The starting design is a nanobody (VHH) modelled with its CDR3 loop lying across helices and a strand of a bacterial ABM domain-containing protein. All structures and binding effects described here are computed rather than measured.

Target sequence: MIIVLATVESTTEDINNLHQAIVDMQTATIETEPGNISYTFTTEIANPSTMHIVEKWQSMDALKEHFTTPHMAAFQKAMAGYPPKSMDVKLYEVAQELPFPEM

Starting nanobody: QVQLVESGGGVVQTGDSLMLSCTVSGHTSDINVMGWFRQTPRKQREFVAAIERSGGRTIYGNSVKGRFTVSRDNAKNMVYLRMNSLKPEDTAVYFCAVSNGLLWLAKLDFLYPYWGQGTQVTVSS

Here is the predicted structure of the unmutated complex.
């Protein structure tokens, strides 16, 4: 299992202008990519110009296929019209999911 | 259908400067991002720098920021890496790579479909 954590610094205006593109991207990923476990765009409550994108993928191959999809191409085009100030993307390969510890 | 050839590698001393060149040939019309990566035998491939073909915006890896400069010559289909203040830890095989992606994803090596064969840079103490 692969976890992707992306942090996007933008503006609230640009995020609002991208709203429909974000919804379309999230919907298409969840509905059409069998290798996707979860795919969520969020904003920080205290700093709504910062987005966090949290993704879970069955494999690295599933994540690579995600970048070849038509909805990814459409989303990248929309993002080019409202470019972020910065973007940081971290990938993690999950060794195991741990149980909640007994207290 | 894209070929990349790096040149300019060699053996230098700590503190020296070196310029790497990458010639890009073949079907280049869809290329948007031109990047440099480096590989040591015992470490994962590291992002070094990238430049947009049309806008000229650049992004750098943290370990080289302020010391390295990426540039391009679109008329000659070339990308360059000027490396200043070289350190022994900069010793690696340097690869150029190109993609049709966007600059803010340039650090993700799996998004690059086309790679050169690499050029060795060795920095002696």
């Amino acid at each position: 299992m692969i976890i992707v954590l992306a942090t996007v610094e933008s503006t609230t205006e640009d995020i609002n202008n991208l709203h429909q593109a974000i919804v379309d991207m999230q919907t298409a990923t969840i509905e059409t990519e069998p290798g996707n476990i979860s795919y969520t765009f969020t904003t920080e409550i205290a700093n709504p110009s910062t987005m966090h994108i949290v993704e879970k993928w069955q494999s690295m191959d599933a994540l690579k296929e995600h970048f070849t999809t038509p909805h990814m191409a459409a989303f990248q085009k929309a993002m080019a019209g409202y470019p972020p100030k910065s973007m940081d993307v971290k990938l993690y390969e999950v060794a195991q999911e741990l149980p909640f510890p007994e207290m | 259908q894209v070929q990349l050839v790096e040149s300019g590698g060699g053996v230098v001393q700590t503190g020296d400067s070196l310029m790497l060149s990458c010639t890009v040939s073949g079907h280049t019309s869809d290329i948007n991002v031109m990047g440099w990566f480096r590989q040591t035998p015992r470490k994962q491939r590291e992002f070094v720098a990238a430049i947009e073909r049309s806008g000229g915006r650049t992004i750098y890896g943290n370990s080289v920021k302020g010391r390295f400069t990426v540039s391009r010559d679109n008329a000659k289909n070339m990308v360059y890496l000027r490396m200043n203040s070289l350190k022994p830890e900069d010793t690696a095989v340097y690869f150029c790579a190109v993609s049709n992606g966007l600059l803010w994803l340039a650090k993700l090596d799996f998004l690059y479909p086309y790679w050169g064969q690499g050029t060795q840079v060795t920095v002696s103490s």

Numbering is sequential along each chain, not by an antibody scheme. Binder Phe110 rests against target Leu63, Lys64, Phe67 and Leu91, and binder Leu111 also meets Phe67. Binder Leu102 lies on target Gln76, binder Leu108 on target Val89, and binder Trp104 across target Met79, Ala80, Pro83, Pro84 and Met87. Each design adds binder substitutions to the parent sequence, meaning the best so far.

The binder bearing p.Gly101His is predicted to hold the target better than the parent sequence. This CDR3 glycine has no stable contact, whereas histidine packs against target Phe67 and hydrogen-bonds to target Gln76. A ring with polar nitrogens plausibly suits these aromatic and amide neighbours. The substitution is carried forward. In the new parent, binder Leu105 lies on target Phe67, and binder Phe110 reaches target Met60.

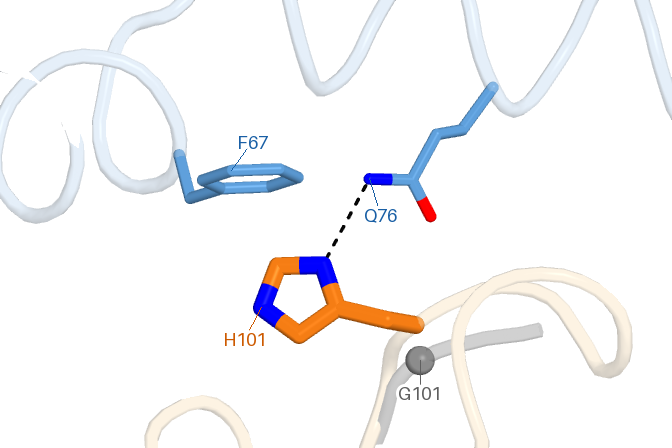
Substitution p.Gly101His beside target Phe67 and Gln76, with the old residue gray, the new one orange and target residues blue. Throughout, dashed lines are the polar contacts of just the one model drawn; the discussion ignores those that don't recur across predictions.

For p.Arg57Gly/p.Leu108Ala, predicted affinity declines from that of the parent sequence. Arg57 in CDR2 only grazes target Pro83 and Pro84, as Leu108 in CDR3 does target Phe67 and Leu91. The trimmed variant cannot be placed reliably, and such light contacts do not readily explain the loss.

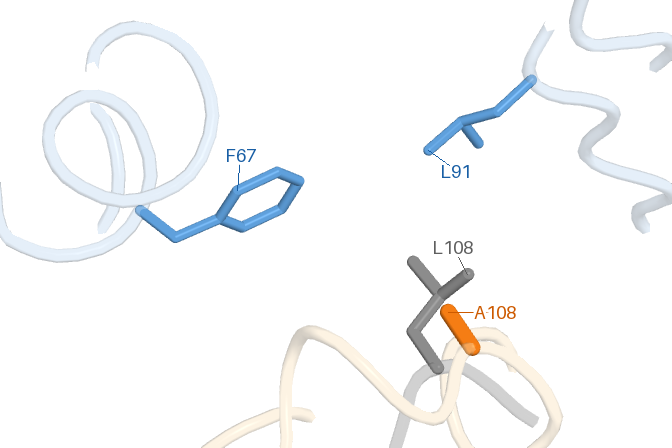
Substitution p.Leu108Ala with target Phe67 and Leu91.

Relative to the parent sequence, p.Leu102Val/p.Leu105Tyr/p.Phe110Trp/p.Leu111Met seems, in the model, to strongly disfavor complex formation. The original residues cover target Gln76 and the helical patch around Phe67. The replacements remain largely hydrophobic, so their combined shapes may be the difficulty, but no dependable pose emerges and none can be blamed alone.

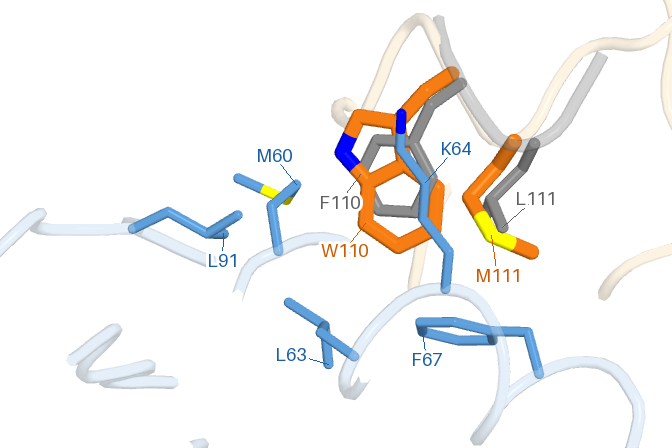
Substitutions p.Phe110Trp and p.Leu111Met with target Met60, Leu63, Lys64, Phe67 and Leu91.

With p.Arg57Asp/p.Leu102Thr/p.Trp104Val/p.Phe110Thr, predicted binding deteriorates sharply. In the parent, Trp104 covers target Pro84 and Met87, while Phe110 covers target Met60, Leu63, Lys64 and Phe67. Replacing both rings with small branched side chains probably removes much of the buried surface, although the variant's placement is uncertain.

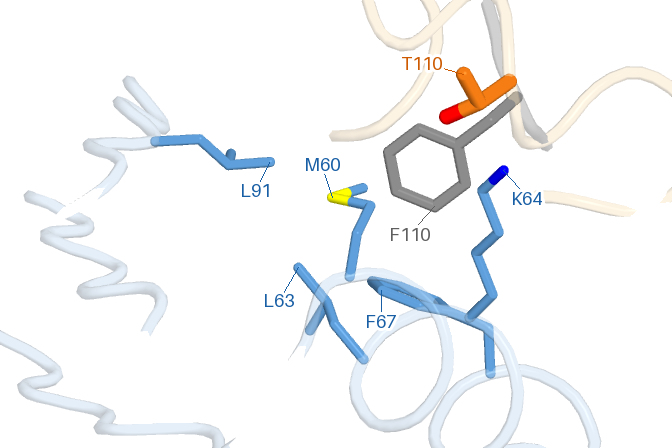
Substitution p.Phe110Thr, laid onto the parent's pose, with target Met60, Leu63, Lys64, Phe67 and Leu91.

The binder bearing p.Leu102Ile/p.Leu108Tyr/p.Phe110Pro/p.Leu111Ile is expected to bind far worse than the parent sequence. Its position on the target is unresolved. Proline lacks the reach of Phe110 across the target helix and constrains the backbone, while isoleucine's branching could disturb the leucine contacts with target Gln76 and Phe67.

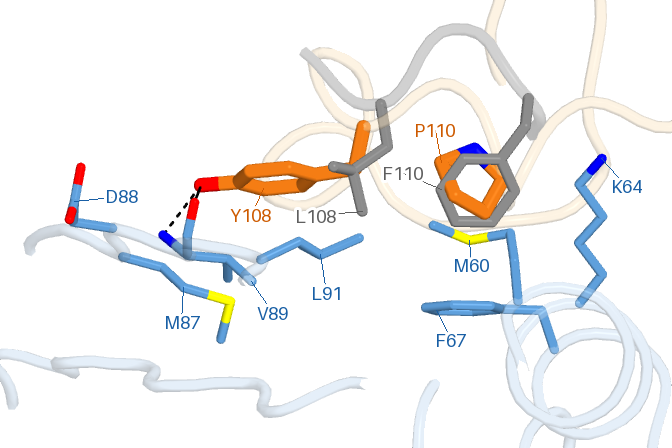
Substitutions p.Phe110Pro and p.Leu108Tyr with target residues including Met60, Phe67, Val89 and Leu91.

Computed affinity for p.Leu102Asn/p.Leu105Arg falls far below that of the parent sequence. Leucines lying on target Gln76 and Phe67 become polar and charged, respectively, and the model finds no convincing arrangement. The cost of burying such groups in a largely nonpolar interface is a likely contributor.

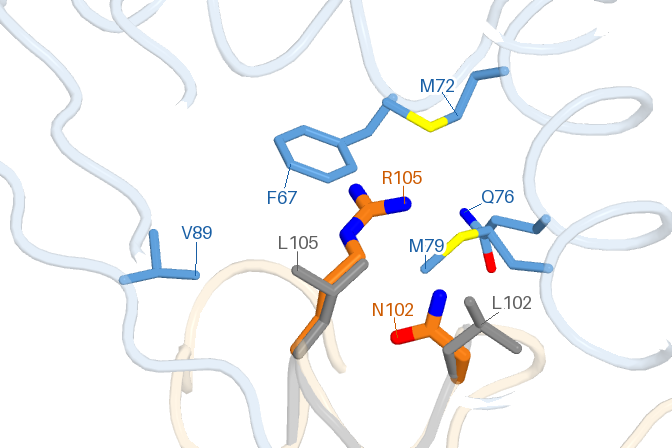
Substitutions p.Leu105Arg and p.Leu102Asn, laid onto the parent's pose, with target Phe67, Met72, Gln76, Met79 and Val89.

Compared with the parent sequence, p.Leu102Arg/p.Leu111Tyr is predicted to strongly disfavor association. The change puts a charge where leucine meets target Gln76 and a bulkier ring where leucine meets target Phe67. Either could disrupt the fit, and without a trustworthy pose their effects cannot be separated.

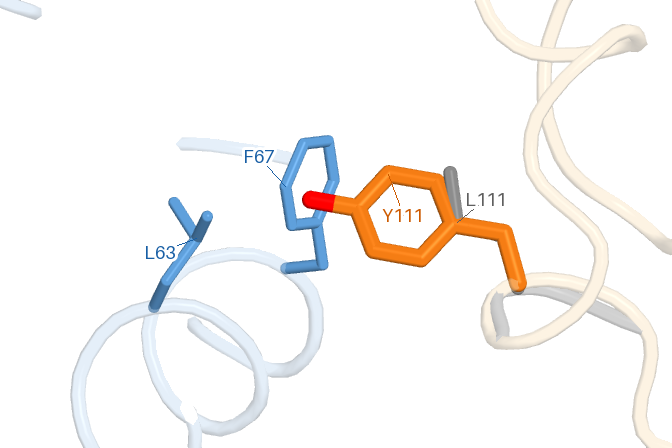
Substitution p.Leu111Tyr, laid onto the parent's pose, with target Leu63 and Phe67.

With p.Phe110Leu alone, modelled binding deteriorates relative to the parent sequence. Phenylalanine spans target Met60, Leu63, Lys64 and Phe67, whereas leucine keeps only Lys64. Hydrophobicity alone thus appears insufficient here, and the helical patch seems to need a broad ring.

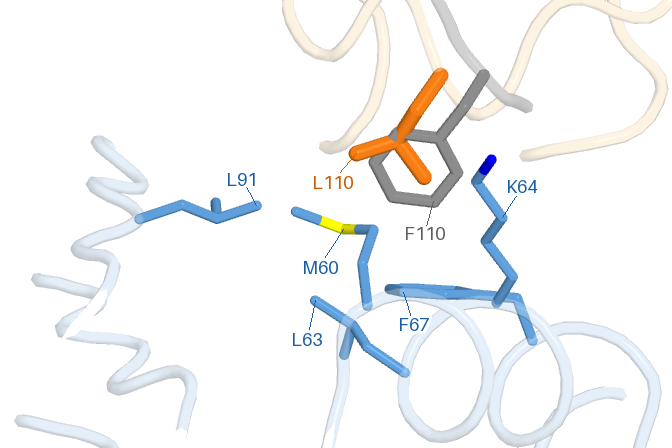
Substitution p.Phe110Leu with target Met60, Leu63, Lys64, Phe67 and Leu91.

The binder bearing p.Asn100Leu/p.Trp104Asp/p.Leu105Trp/p.Phe110Leu is predicted to attach far more weakly than the parent sequence, and it has no reliable pose. Asn100 has no stable contact to lose. Beyond the already unfavorable Leu110, however, aspartate brings charge to nonpolar target Pro84 and Met87, and Trp105 may crowd target Phe67.

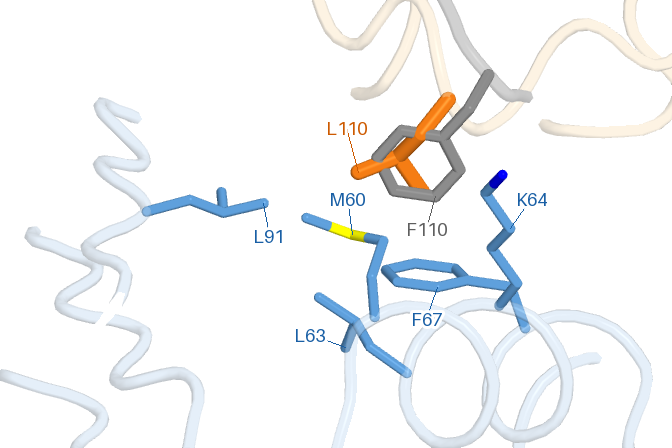
Substitution p.Phe110Leu in this combination, with target Met60, Leu63, Lys64, Phe67 and Leu91.

Predicted affinity for p.Asn100Val/p.Trp104Thr shows a decline from the parent sequence. The variant's orientation is uncertain. Threonine is probably too small to replace tryptophan over target Pro84 and Met87, although an effect of Val100 on the loop's shape cannot be excluded.

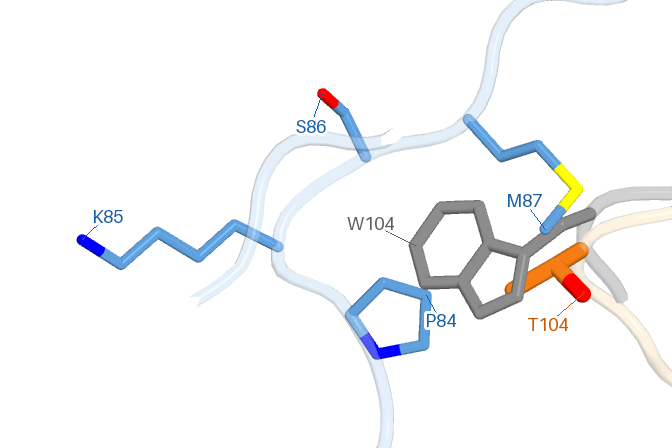
Substitution p.Trp104Thr with target Pro84, Lys85, Ser86 and Met87.

Relative to the parent sequence, p.Leu102Met/p.Leu108Phe seems, by computation, to strongly favor complex formation. Met102 keeps the packing on target Gln76, adds a backbone hydrogen bond to it, and reaches target Met87. Phe108 turns a glancing contact into packing on Val89 and Leu91 of the target strand. Binder Lys107 also gains a hydrogen bond to the backbone of target Val89. A flexible, unbranched chain and a flat ring may together seat the loop more closely, though their shares are unknown. Both are carried forward.

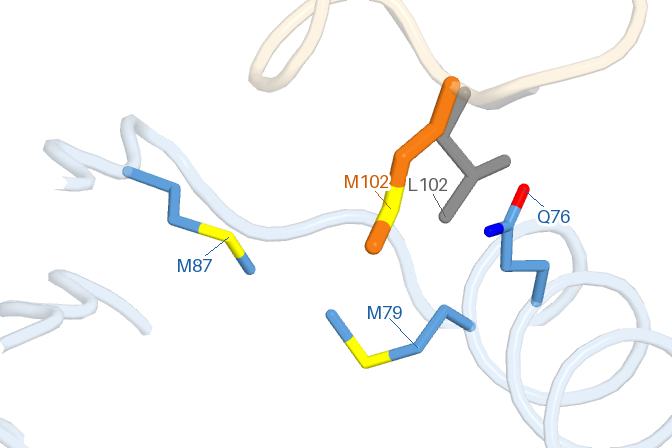
Substitution p.Leu102Met with target Gln76, Met79 and Met87.

With p.Arg53Trp/p.Asn100Pro/p.Leu103Ile/p.Phe110Trp, predicted binding improves on the parent sequence. Positions 53 (CDR2) and 103 form no lasting contact before or after, and position 100 still only brushes target Gln76. Trp110 retains target Met60, Lys64 and Phe67 and exchanges Leu91 for Leu63. The larger ring may suit the helix, and proline may stiffen CDR3, but neither effect is isolated. Trp110 also appeared in an earlier, much poorer combination, so context evidently matters. All four substitutions are carried forward.

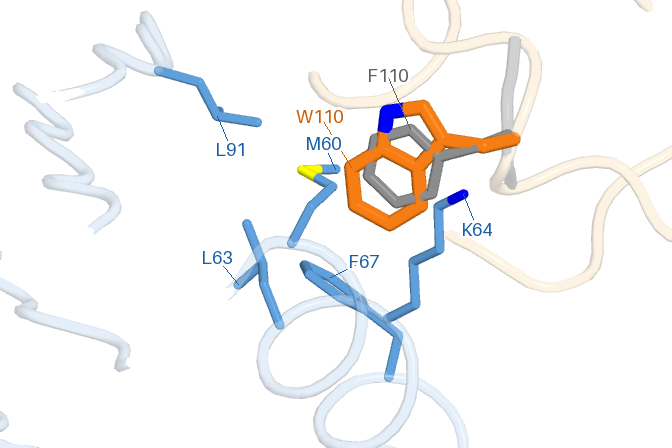
Substitution p.Phe110Trp with target Met60, Leu63, Lys64, Phe67 and Leu91.

The binder bearing p.Pro113Asp is expected to bind about as well as the parent sequence. Neither residue at this CDR3 position engages the target, which may explain why the added charge is tolerated. The parent is retained.

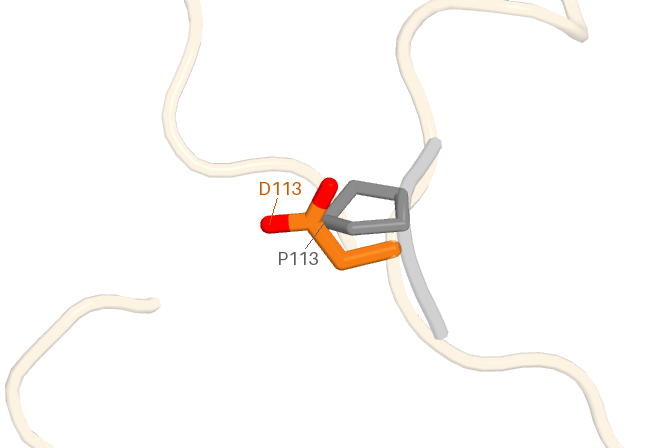
Substitution p.Pro113Asp, with no target residue close enough to be drawn.

Computed affinity for p.Ser54Arg shows no real departure from the parent sequence. This CDR2 position finds no steady partner on the target as either serine or the longer, charged arginine. The substitution is not kept.

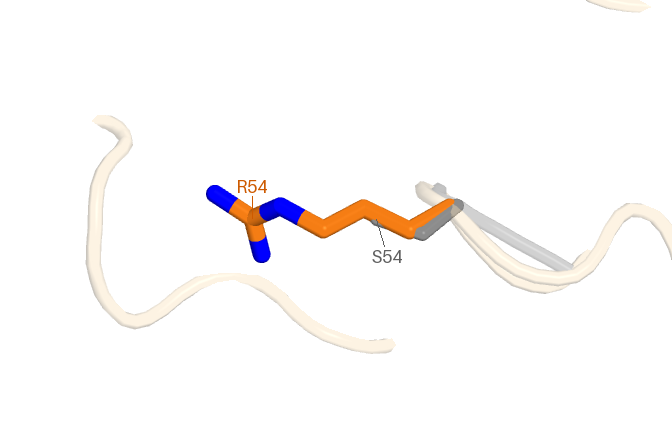
Substitution p.Ser54Arg, with no target residue near enough to be shown.

Against the parent sequence, p.Arg57His/p.Leu105Pro is predicted to disfavor complex formation. His57 gives up a faint contact with target Pro83 and Pro84. Leu105 packs against target Phe67 and Val89, whereas proline merely skims Phe67, and binder Met102 loses target Met87. Lost packing and an altered CDR3 backbone are plausible causes, though the substitutions are not separated.

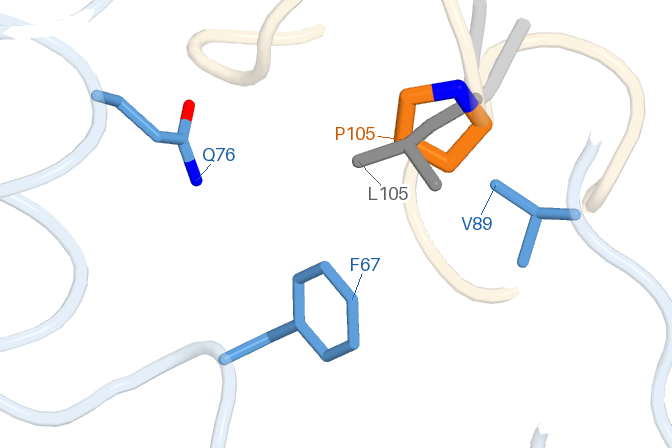
Substitution p.Leu105Pro with target Phe67, Gln76 and Val89.

With p.Trp104Val, modelled binding deteriorates relative to the parent sequence. Tryptophan stretches over target Pro84, Ser86 and Met87, where loop meets strand, while valine reaches only Met87. Binder Met102 also loses its contact with target Met87, suggesting that the large ring helps position its neighbour.

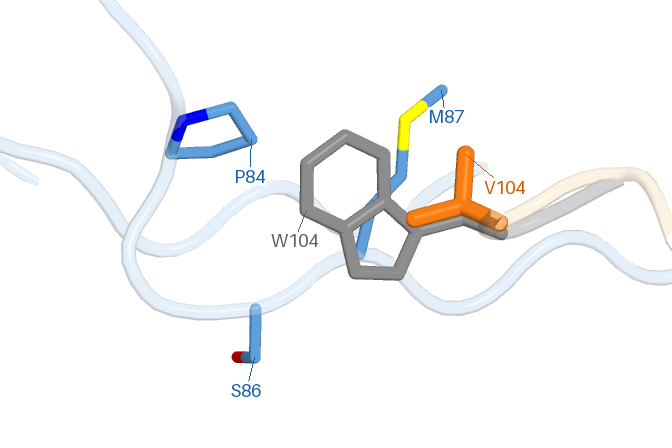
Substitution p.Trp104Val with target Pro84, Ser86 and Met87.

The binder bearing p.Ser54Arg/p.Pro113Asp is predicted to hold the target about as well as the parent sequence. Both positions remain without stable target contacts, consistent with their separate results, and the parent is unchanged.

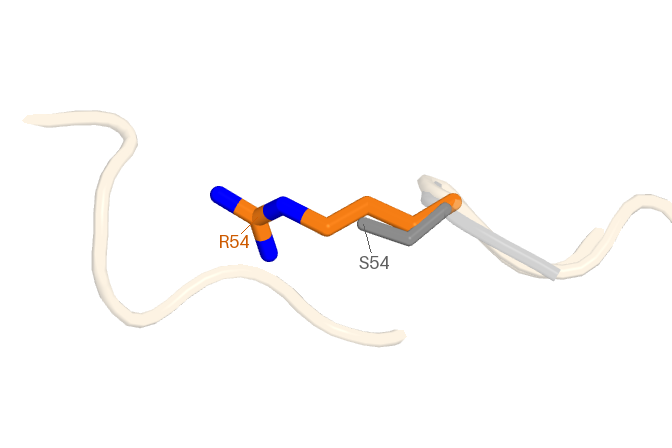
Substitution p.Ser54Arg in the paired design, with no target residue within drawing range.

For p.Phe108Tyr, predicted affinity declines from that of the parent sequence. Tyrosine keeps target Leu91 and hydrogen-bonds to the backbone of target Val89, but loses phenylalanine's packing on Val89. The new bond apparently does not repay the lost packing and the cost of drawing a hydroxyl out of water.

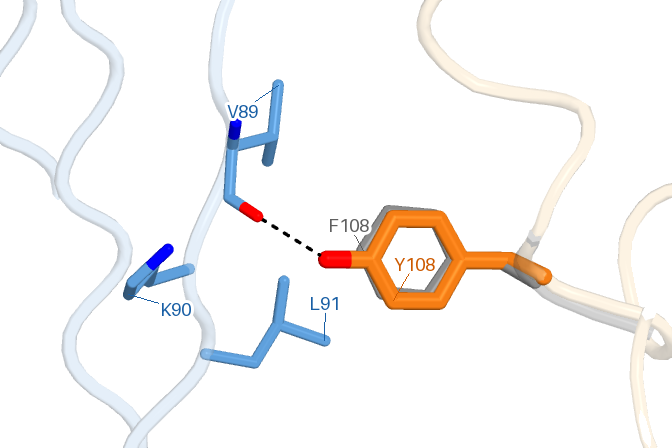
Substitution p.Phe108Tyr with target Val89, Lys90 and Leu91.

The best design overall carries p.Arg53Trp/p.Asn100Pro/p.Gly101His/p.Leu102Met/p.Leu103Ile/p.Leu108Phe/p.Phe110Trp. It is predicted to bind far better than the starting design, with a confidently modelled interface.

Final nanobody: QVQLVESGGGVVQTGDSLMLSCTVSGHTSDINVMGWFRQTPRKQREFVAAIEWSGGRTIYGNSVKGRFTVSRDNAKNMVYLRMNSLKPEDTAVYFCAVSPHMIWLAKFDWLYPYWGQGTQVTVSS

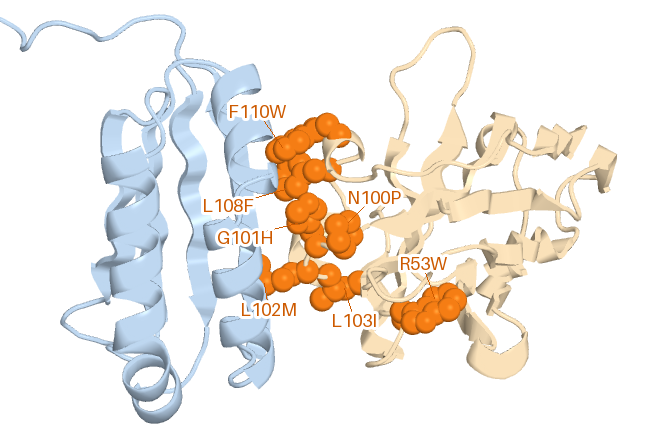
The final complex, with the target pale blue, the binder pale orange and side chains that differ from the start as orange spheres.

The predictions favor a largely hydrophobic CDR3 that bridges the target's helices and strand. They favor a broad aromatic at binder position 110 over target Met60, Leu63, Lys64 and Phe67, tryptophan at 104 over target Pro84 to Met87, and phenylalanine at 108 on target Val89 and Leu91. Binder Leu105 and Leu111 complete the packing around target Phe67. Binder His101 pairs ring packing with a hydrogen bond to target Gln76, and flexible Met102 links target Gln76 and Met87. Binder Lys107 bonds to the target strand's backbone, although it lies near the like charge of target Lys90.

The predictions disfavor smaller side chains at binder positions 104 and 110 and a ring hydroxyl at 108. Less certainly, since these appear only in combinations, they also disfavor polar, charged or beta-branched residues at 102 and proline or charge at 105. The charges tried at 54 and 113, away from the interface, make little predicted difference.